The surface this nanobody covers on serine acetyltransferase from Curtobacterium is made of short strands and their neighbouring loops. It mixes valines and small residues, such as glycine, alanine and serine, with acidic and basic side chains. Every structure and binding outcome here comes from prediction, and none has been measured.

Target sequence: MEIPAHVEIGSGLQVMHRGFGVVLHPRTVIGNNVTIYHGVTIGRGDVWVPEVASALGGFVIHDDAIICAGAKIICARGSLTIGEGAIVGANAVVTKSVPAGEIWAGCPARRIGTR

Starting nanobody: DVQLVESGGGLVQAGGSLRLSCAASGFSVSTSLLYWGRQAPGKGREWVSGIYGGKGLIAYASSVKGRFTISRDNAKNTLYLQMNNLKPEDTALYYCVKIVEVTADTDENPDNFEYWGQGTQVTVSS

Residues are numbered sequentially along each chain, without an antibody numbering scheme. Each round edits the current lead, the best design so far. At first this is the starting nanobody, which cannot be placed on the target with confidence.

## Round 1: L33F/T103N/A104W/T106W

These edits put three aromatic rings and an asparagine into CDR1 and CDR3, at positions with no established contacts. If we introduce them, should we expect the binder to improve?

Prediction: No, expect a decline. Large rings offer more surface to bury, but this variant still has no reliable placement.

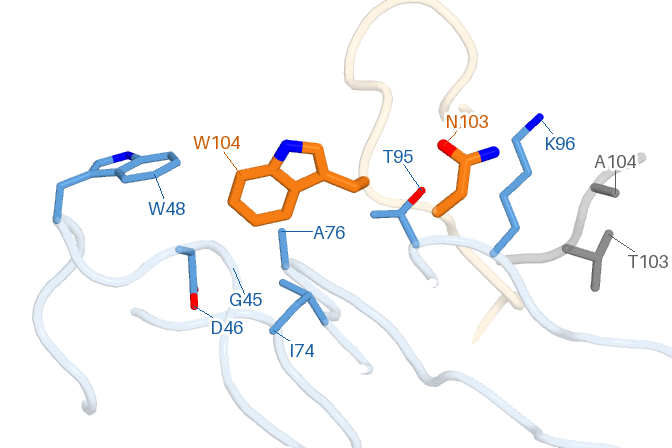
A104W and T103N near target Trp48, Ile74 and Lys96, with the old binder laid onto the new pose, old side chains gray, new ones orange and target residues blue. These views use one predicted model apiece and draw its polar contacts as dashes; some don't hold up in repeat predictions, and the text doesn't count them.

## Round 2: Y52N/L57I/T106N/E114D

This set replaces a CDR2 ring with a small amide and makes three milder swaps. We need a binder at least as good as the current lead. Does it clear that bar?

Prediction: No, it is expected to fall short. Its position remains uncertain, so contacts offer no explanation.

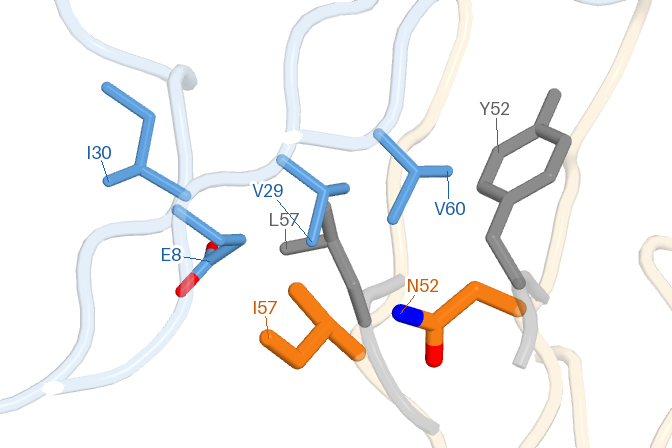
L57I and Y52N near target Glu8, Val29 and Val60, with the old binder laid onto the new pose.

## Round 3: Y52V/K55R/N109L/F113K

The binder gives up two aromatic residues, exchanges one basic side chain for another and trades an amide for leucine. Would you expect this to help it engage the target?

Prediction: No, it should hinder engagement. No dependable pose emerges, and the four edits cannot be judged separately.

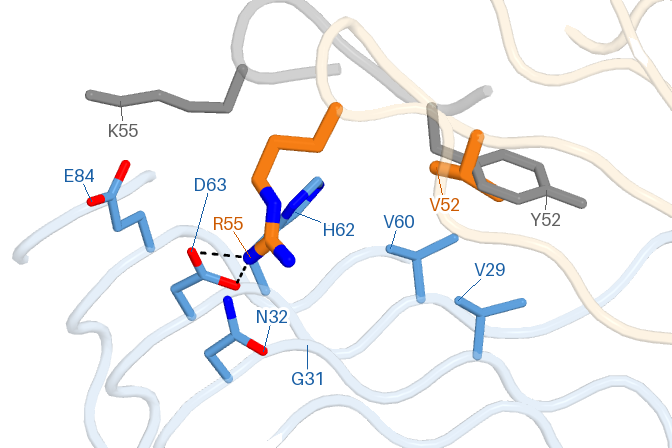
Y52V and K55R beside target Val29, Val60, Asp63 and Glu84.

## Round 4: F113W

Binder Phe113 in CDR3, whose partners are unknown, becomes the larger tryptophan. Is this a stronger or a weaker candidate?

Prediction: Weaker, it seems. The bigger ring does not give the nanobody a clear place to sit.

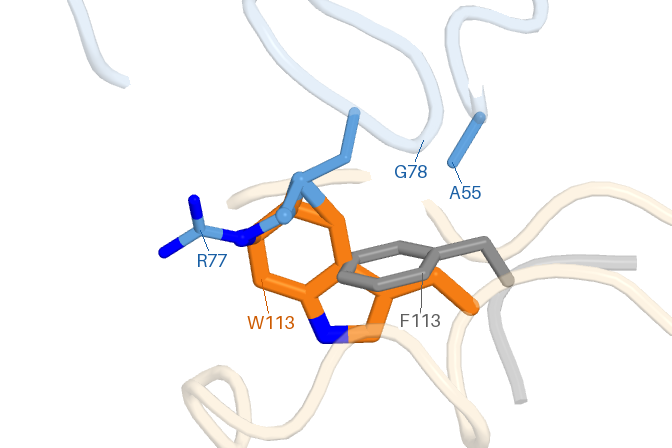
F113W beside target Ala55, Arg77 and Gly78.

## Round 5: E101A

Trimming binder Glu101 removes a negative charge from the acidic CDR3. How would you characterise the impact on the bound state?

Prediction: The modelled bound state is destabilised. Neither pose is trustworthy enough to show why.

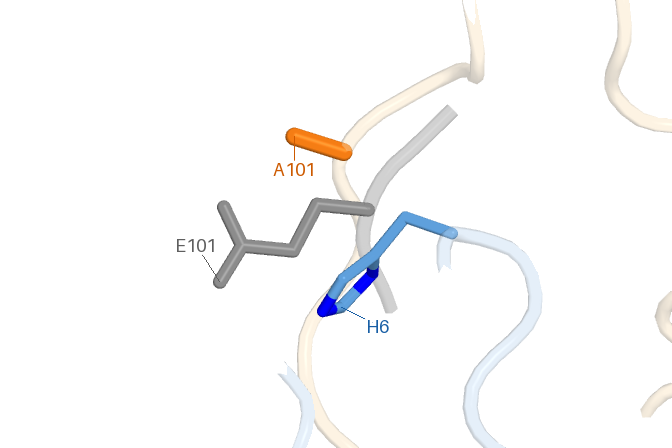
E101A near target His6, with the old binder laid onto the new pose.

## Round 6: Y52N/K55N/N109L/E114D

Asparagines replace a ring and a positive charge in CDR2, while CDR3 takes a leucine and a shorter acid. Is binding impaired?

Prediction: Yes, predicted binding is impaired. The placement is again unresolved, leaving the cause open.

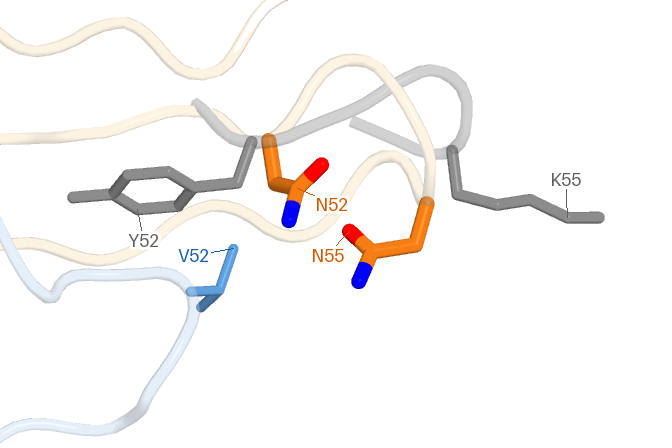
Y52N and K55N near target Val52, with the old binder laid onto the new pose.

## Round 7: I99M

Binder Ile99, at the start of CDR3 and without known contacts, becomes the unbranched methionine. Should we expect the binder to improve?

Prediction: Yes, a large improvement is expected. The nanobody now has a confident pose, with its Met99 against target Gly58 and Ser79. A flexible side chain may fit over these small residues more easily than isoleucine, which branches next to the backbone. I99M is carried forward as the current lead.

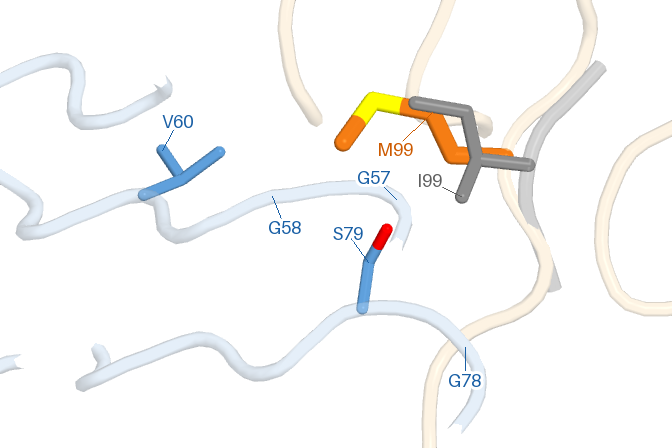
I99M beside target Gly57, Gly58 and Ser79.

## Round 8: F113W

In the current lead, binder Phe113 rests against target Ala55. Does tryptophan here give a binder at least as good?

Prediction: No, it is expected to fall far short. Trp113 lies on target Arg77 and Gly78 instead. Three other contacts disappear: binder Leu33 with target Thr81, binder Met99 with target Gly58, and the hydrogen bond from binder Tyr35 to target Arg27. Binder Leu57 and Met99 gain target His62 and Gly57, respectively. The larger ring may shift the interface unfavourably in this background, though the contacts do not explain so large a drop.

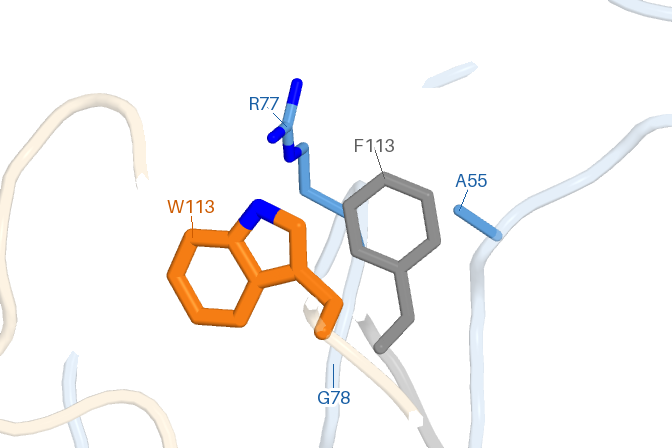
F113W with target Ala55, Arg77 and Gly78.

## Round 9: L33M

Binder Leu33 in CDR1 touches target Thr81. Would you expect methionine, also nonpolar but longer, to help engagement?

Prediction: No, it should hinder engagement severely. The binder can no longer be placed reliably. Leucine's branched shape may help support the binding loops, so a chemically similar residue need not be a safe substitute.

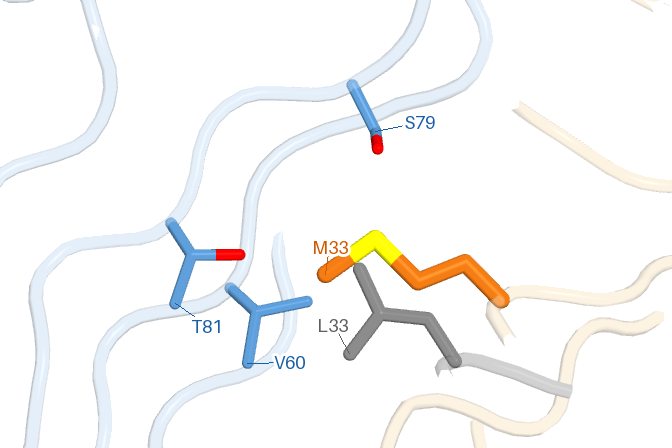
L33M near target Val60, Ser79 and Thr81.

## Round 10: E114L

Binder Glu114 in CDR3 forms a salt bridge with target Arg27. Does leucine here make a stronger or a weaker candidate?

Prediction: Neither; it seems about equivalent, and the current lead stays. Leu114 settles against target Ala55 and Gly57, and this nonpolar contact may offset the lost salt bridge. The contacts gained and lost elsewhere match those of round 8, so those shifts alone cannot account for that round's decline.

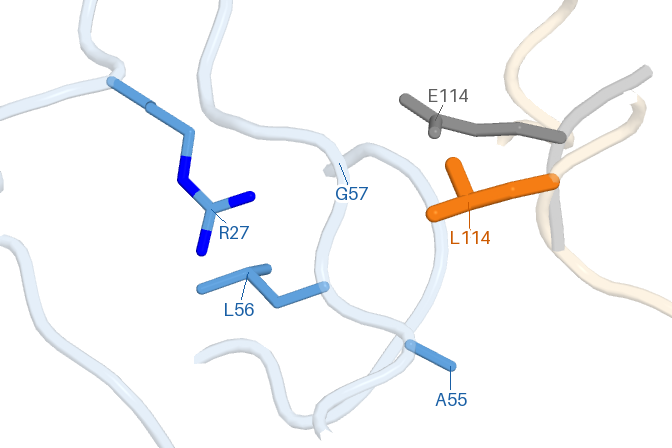
E114L beside target Arg27, Ala55 and Gly57.

## Round 11: A59Y

The small binder Ala59 in CDR2 sits against target Glu8 and Val29. What does tyrosine here do to the bound state?

Prediction: The modelled bound state is destabilised. Tyr59 leaves those partners for target Arg27. Binder Tyr35 loses its hydrogen bond to that arginine and bonds to the target backbone at Gly57 and Gly58. Binder Lys55 also stops packing against target Glu84, and binder Met99 against target Gly58. The ring probably cannot fit where the methyl group does, forcing its neighbours to rearrange.

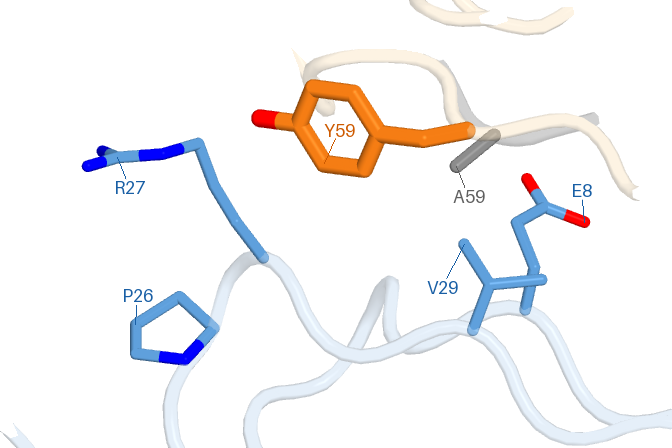
A59Y near target Glu8, Arg27 and Val29, with the old binder laid onto the new pose.

## Round 12: A104E/E108D/P110S/E114S

In the binder's CDR3, Ala104 and Glu108 graze target Lys96, Pro110 grazes target Arg77, and Glu114 pairs with target Arg27. Is binding impaired by changing all four?

Prediction: Yes, predicted binding is impaired. Binder Glu104 meets target Lys96 and Trp104, binder Asp108 forms a salt bridge with that lysine, and binder Asp108 and Ser110 make backbone hydrogen bonds to target Arg77. But binder Ser114 has no lasting partner, and target Arg27 loses both its salt bridge and its bond to binder Tyr35. The new polar contacts, which must compete with water, may not repay those losses.

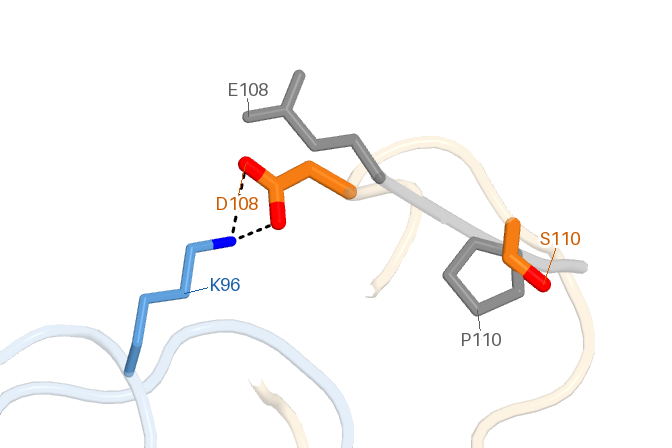
E108D and P110S beside target Lys96.

## Round 13: V102R

Binder Val102 in CDR3 lies against target Gly78 and Lys96, while its backbone hydrogen-bonds to target Ser79 and Ser97. If we introduce arginine, should we expect an improvement?

Prediction: No, expect a steep decline. The pose becomes unreliable. A long, positive side chain is probably crowded here and repelled by target Arg77 and Lys96.

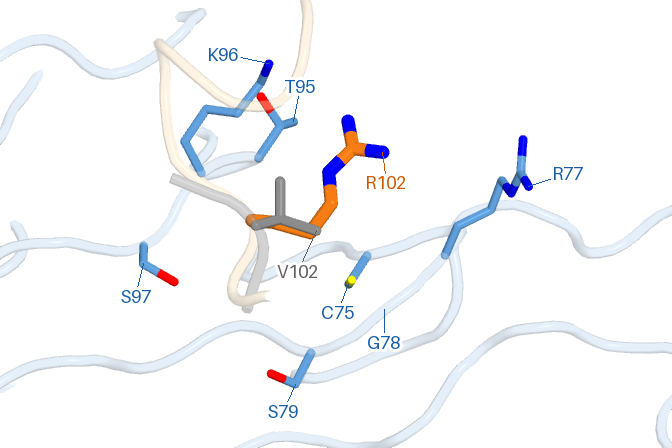
V102R among target Arg77, Ser79, Lys96 and Ser97.

## Round 14: V102D

The same valine, next to target Gly78 and Lys96, now becomes a negative aspartate. Does this variant at least match the current lead?

Prediction: No, it is expected to fall far short. Asp102 keeps the backbone bonds and adds salt bridges to target Arg77 and Lys96, while binder Tyr35 loses its bond to target Arg27. Since both charges fare badly, the position probably suits a compact nonpolar group. Stripping water from aspartate may cost more than its salt bridges return.

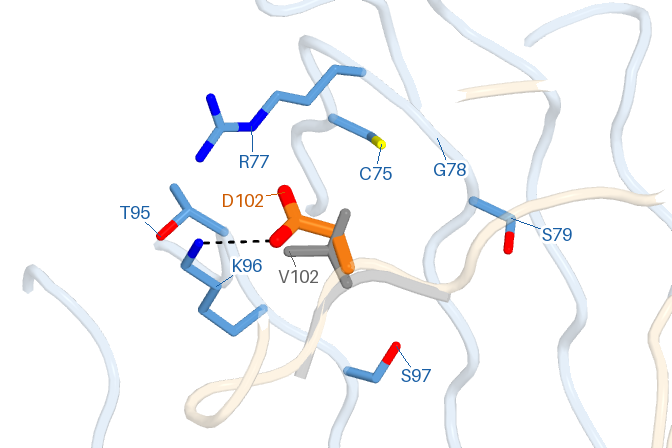
V102D among target Arg77, Ser79, Lys96 and Ser97.

## Round 15: L57H

Binder Leu57 in CDR2 covers target Val29 and Gly31. Would you expect histidine to help the binder engage?

Prediction: No, it should hinder engagement greatly. His57 still touches target Gly31 and hydrogen-bonds to target Asp63, but loses the valine. Binder Met99 also parts from target Gly58. Nonpolar packing seems to be worth more here than the added hydrogen bond.

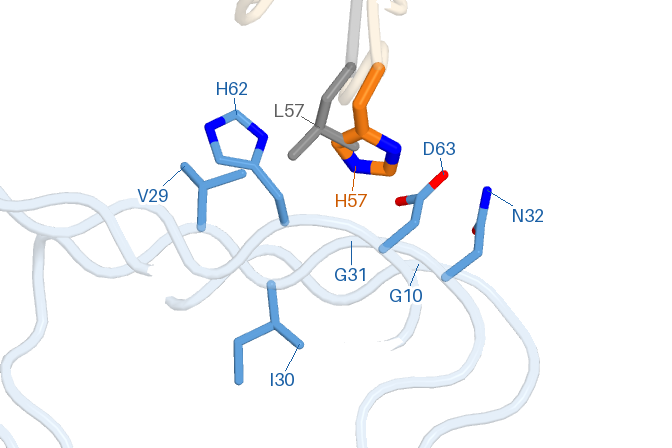
L57H beside target Val29, Gly31 and Asp63.

## Round 16: S32A/A104S/F113W/E114L

On the binder, Ser32 in CDR1 has no stable contact, Ala104 brushes target Lys96, Phe113 touches target Ala55, and Glu114 pairs with target Arg27. Do these edits together make a stronger or a weaker candidate?

Prediction: Stronger, it seems, and all four enter the current lead. Binder Trp113 now spans target Ala55, Arg77 and Gly78, while binder Leu114 covers target Ala55 and Gly57. Binder Ala32 still has no stable contact, and binder Ser104 only grazes target Arg77 and Lys96.

Elsewhere, binder Leu57, Met99 and Val102 gain target His62, Gly57 and Arg77, respectively. Met99 leaves target Gly58, and target Thr81 loses its contact with binder Leu33 and its hydrogen bond with binder Glu101.

Alone, F113W is predicted to harm binding and E114L to change little. The neighbours may fit better as a pair, but no variant separates them from S32A and A104S, so the credit belongs to the set.

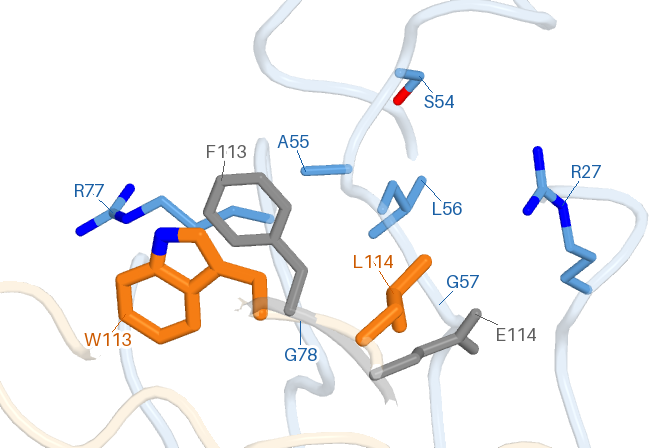
F113W and E114L near target Arg27, Ala55, Gly57, Arg77 and Gly78.

## Round 17: L57N/A59D/T103A/W113E

On the binder, Leu57 touches target Val29, Gly31 and His62, and Ala59 meets target Glu8 and Val29. Its Thr103 skims target Lys96, and its Trp113 covers target Ala55, Arg77 and Gly78. How does replacing all four affect the bound state?

Prediction: The modelled bound state is greatly destabilised, and no credible pose remains. Three packing residues become polar or charged, and binder Asp59 may repel target Glu8, but the share of each edit is unknown.

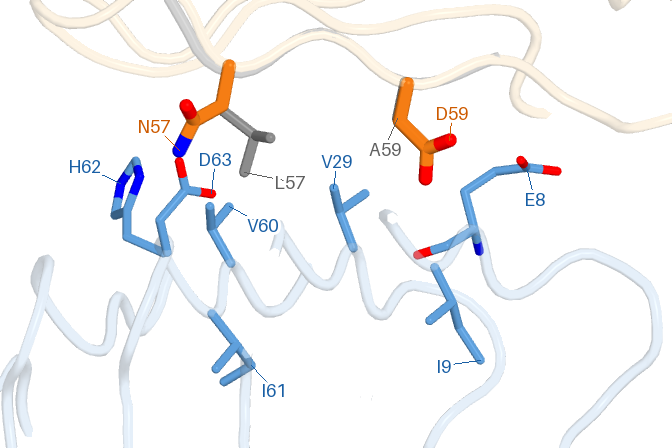
L57N and A59D near target Glu8, Val29 and His62, with the variant laid onto the earlier design's pose.

## What this target wants

The best design is that of round 16, carrying S32A/I99M/A104S/F113W/E114L. It is predicted to be a far better binder than the start, with moderate confidence in its interface.

Final nanobody: DVQLVESGGGLVQAGGSLRLSCAASGFSVSTALLYWGRQAPGKGREWVSGIYGGKGLIAYASSVKGRFTISRDNAKNTLYLQMNNLKPEDTALYYCVKMVEVTSDTDENPDNWLYWGQGTQVTVSS

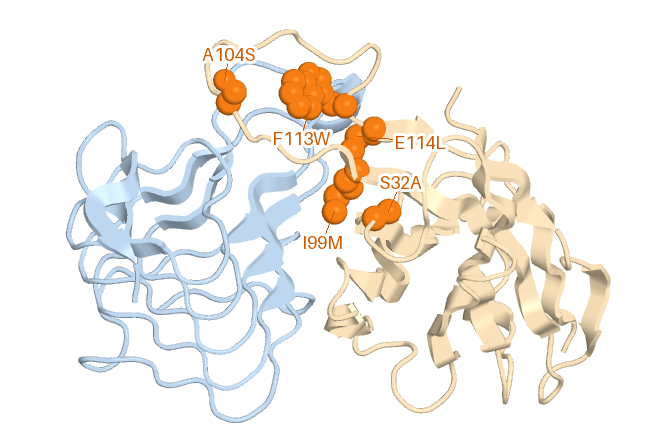
The whole final complex, with the target pale blue, the binder pale orange and side chains that differ from the start as orange spheres.

The predictions favor a CDR3 that combines backbone pairing with nonpolar packing. Binder Val100 and Val102 bond to the target backbone at Ser79, and Val102 also at Ser97, while binder Glu101 hydrogen-bonds to target Ser97. The favored side chains are a flexible methionine at 99, the only single edit to bring a gain, and a compact, uncharged valine at 102. Tryptophan at 113 and leucine at 114 cover the patch around target Ala55, but bring a predicted gain only within their four-edit set.

In CDR2, the predictions favor leucine at 57 and a small alanine at 59, which join binder Tyr52 and framework Trp47 around target Val29. Binder Lys55 and Lys65 add salt bridges to target Glu84 and Glu8, respectively, though neither is tested alone.

The predictions argue against either charge at binder position 102, a polar residue at 57, bulk at 59, methionine at 33 and F113W on its own. On this surface, extra hydrogen bonds and salt bridges do not appear to make up for disturbing well-fitted nonpolar side chains.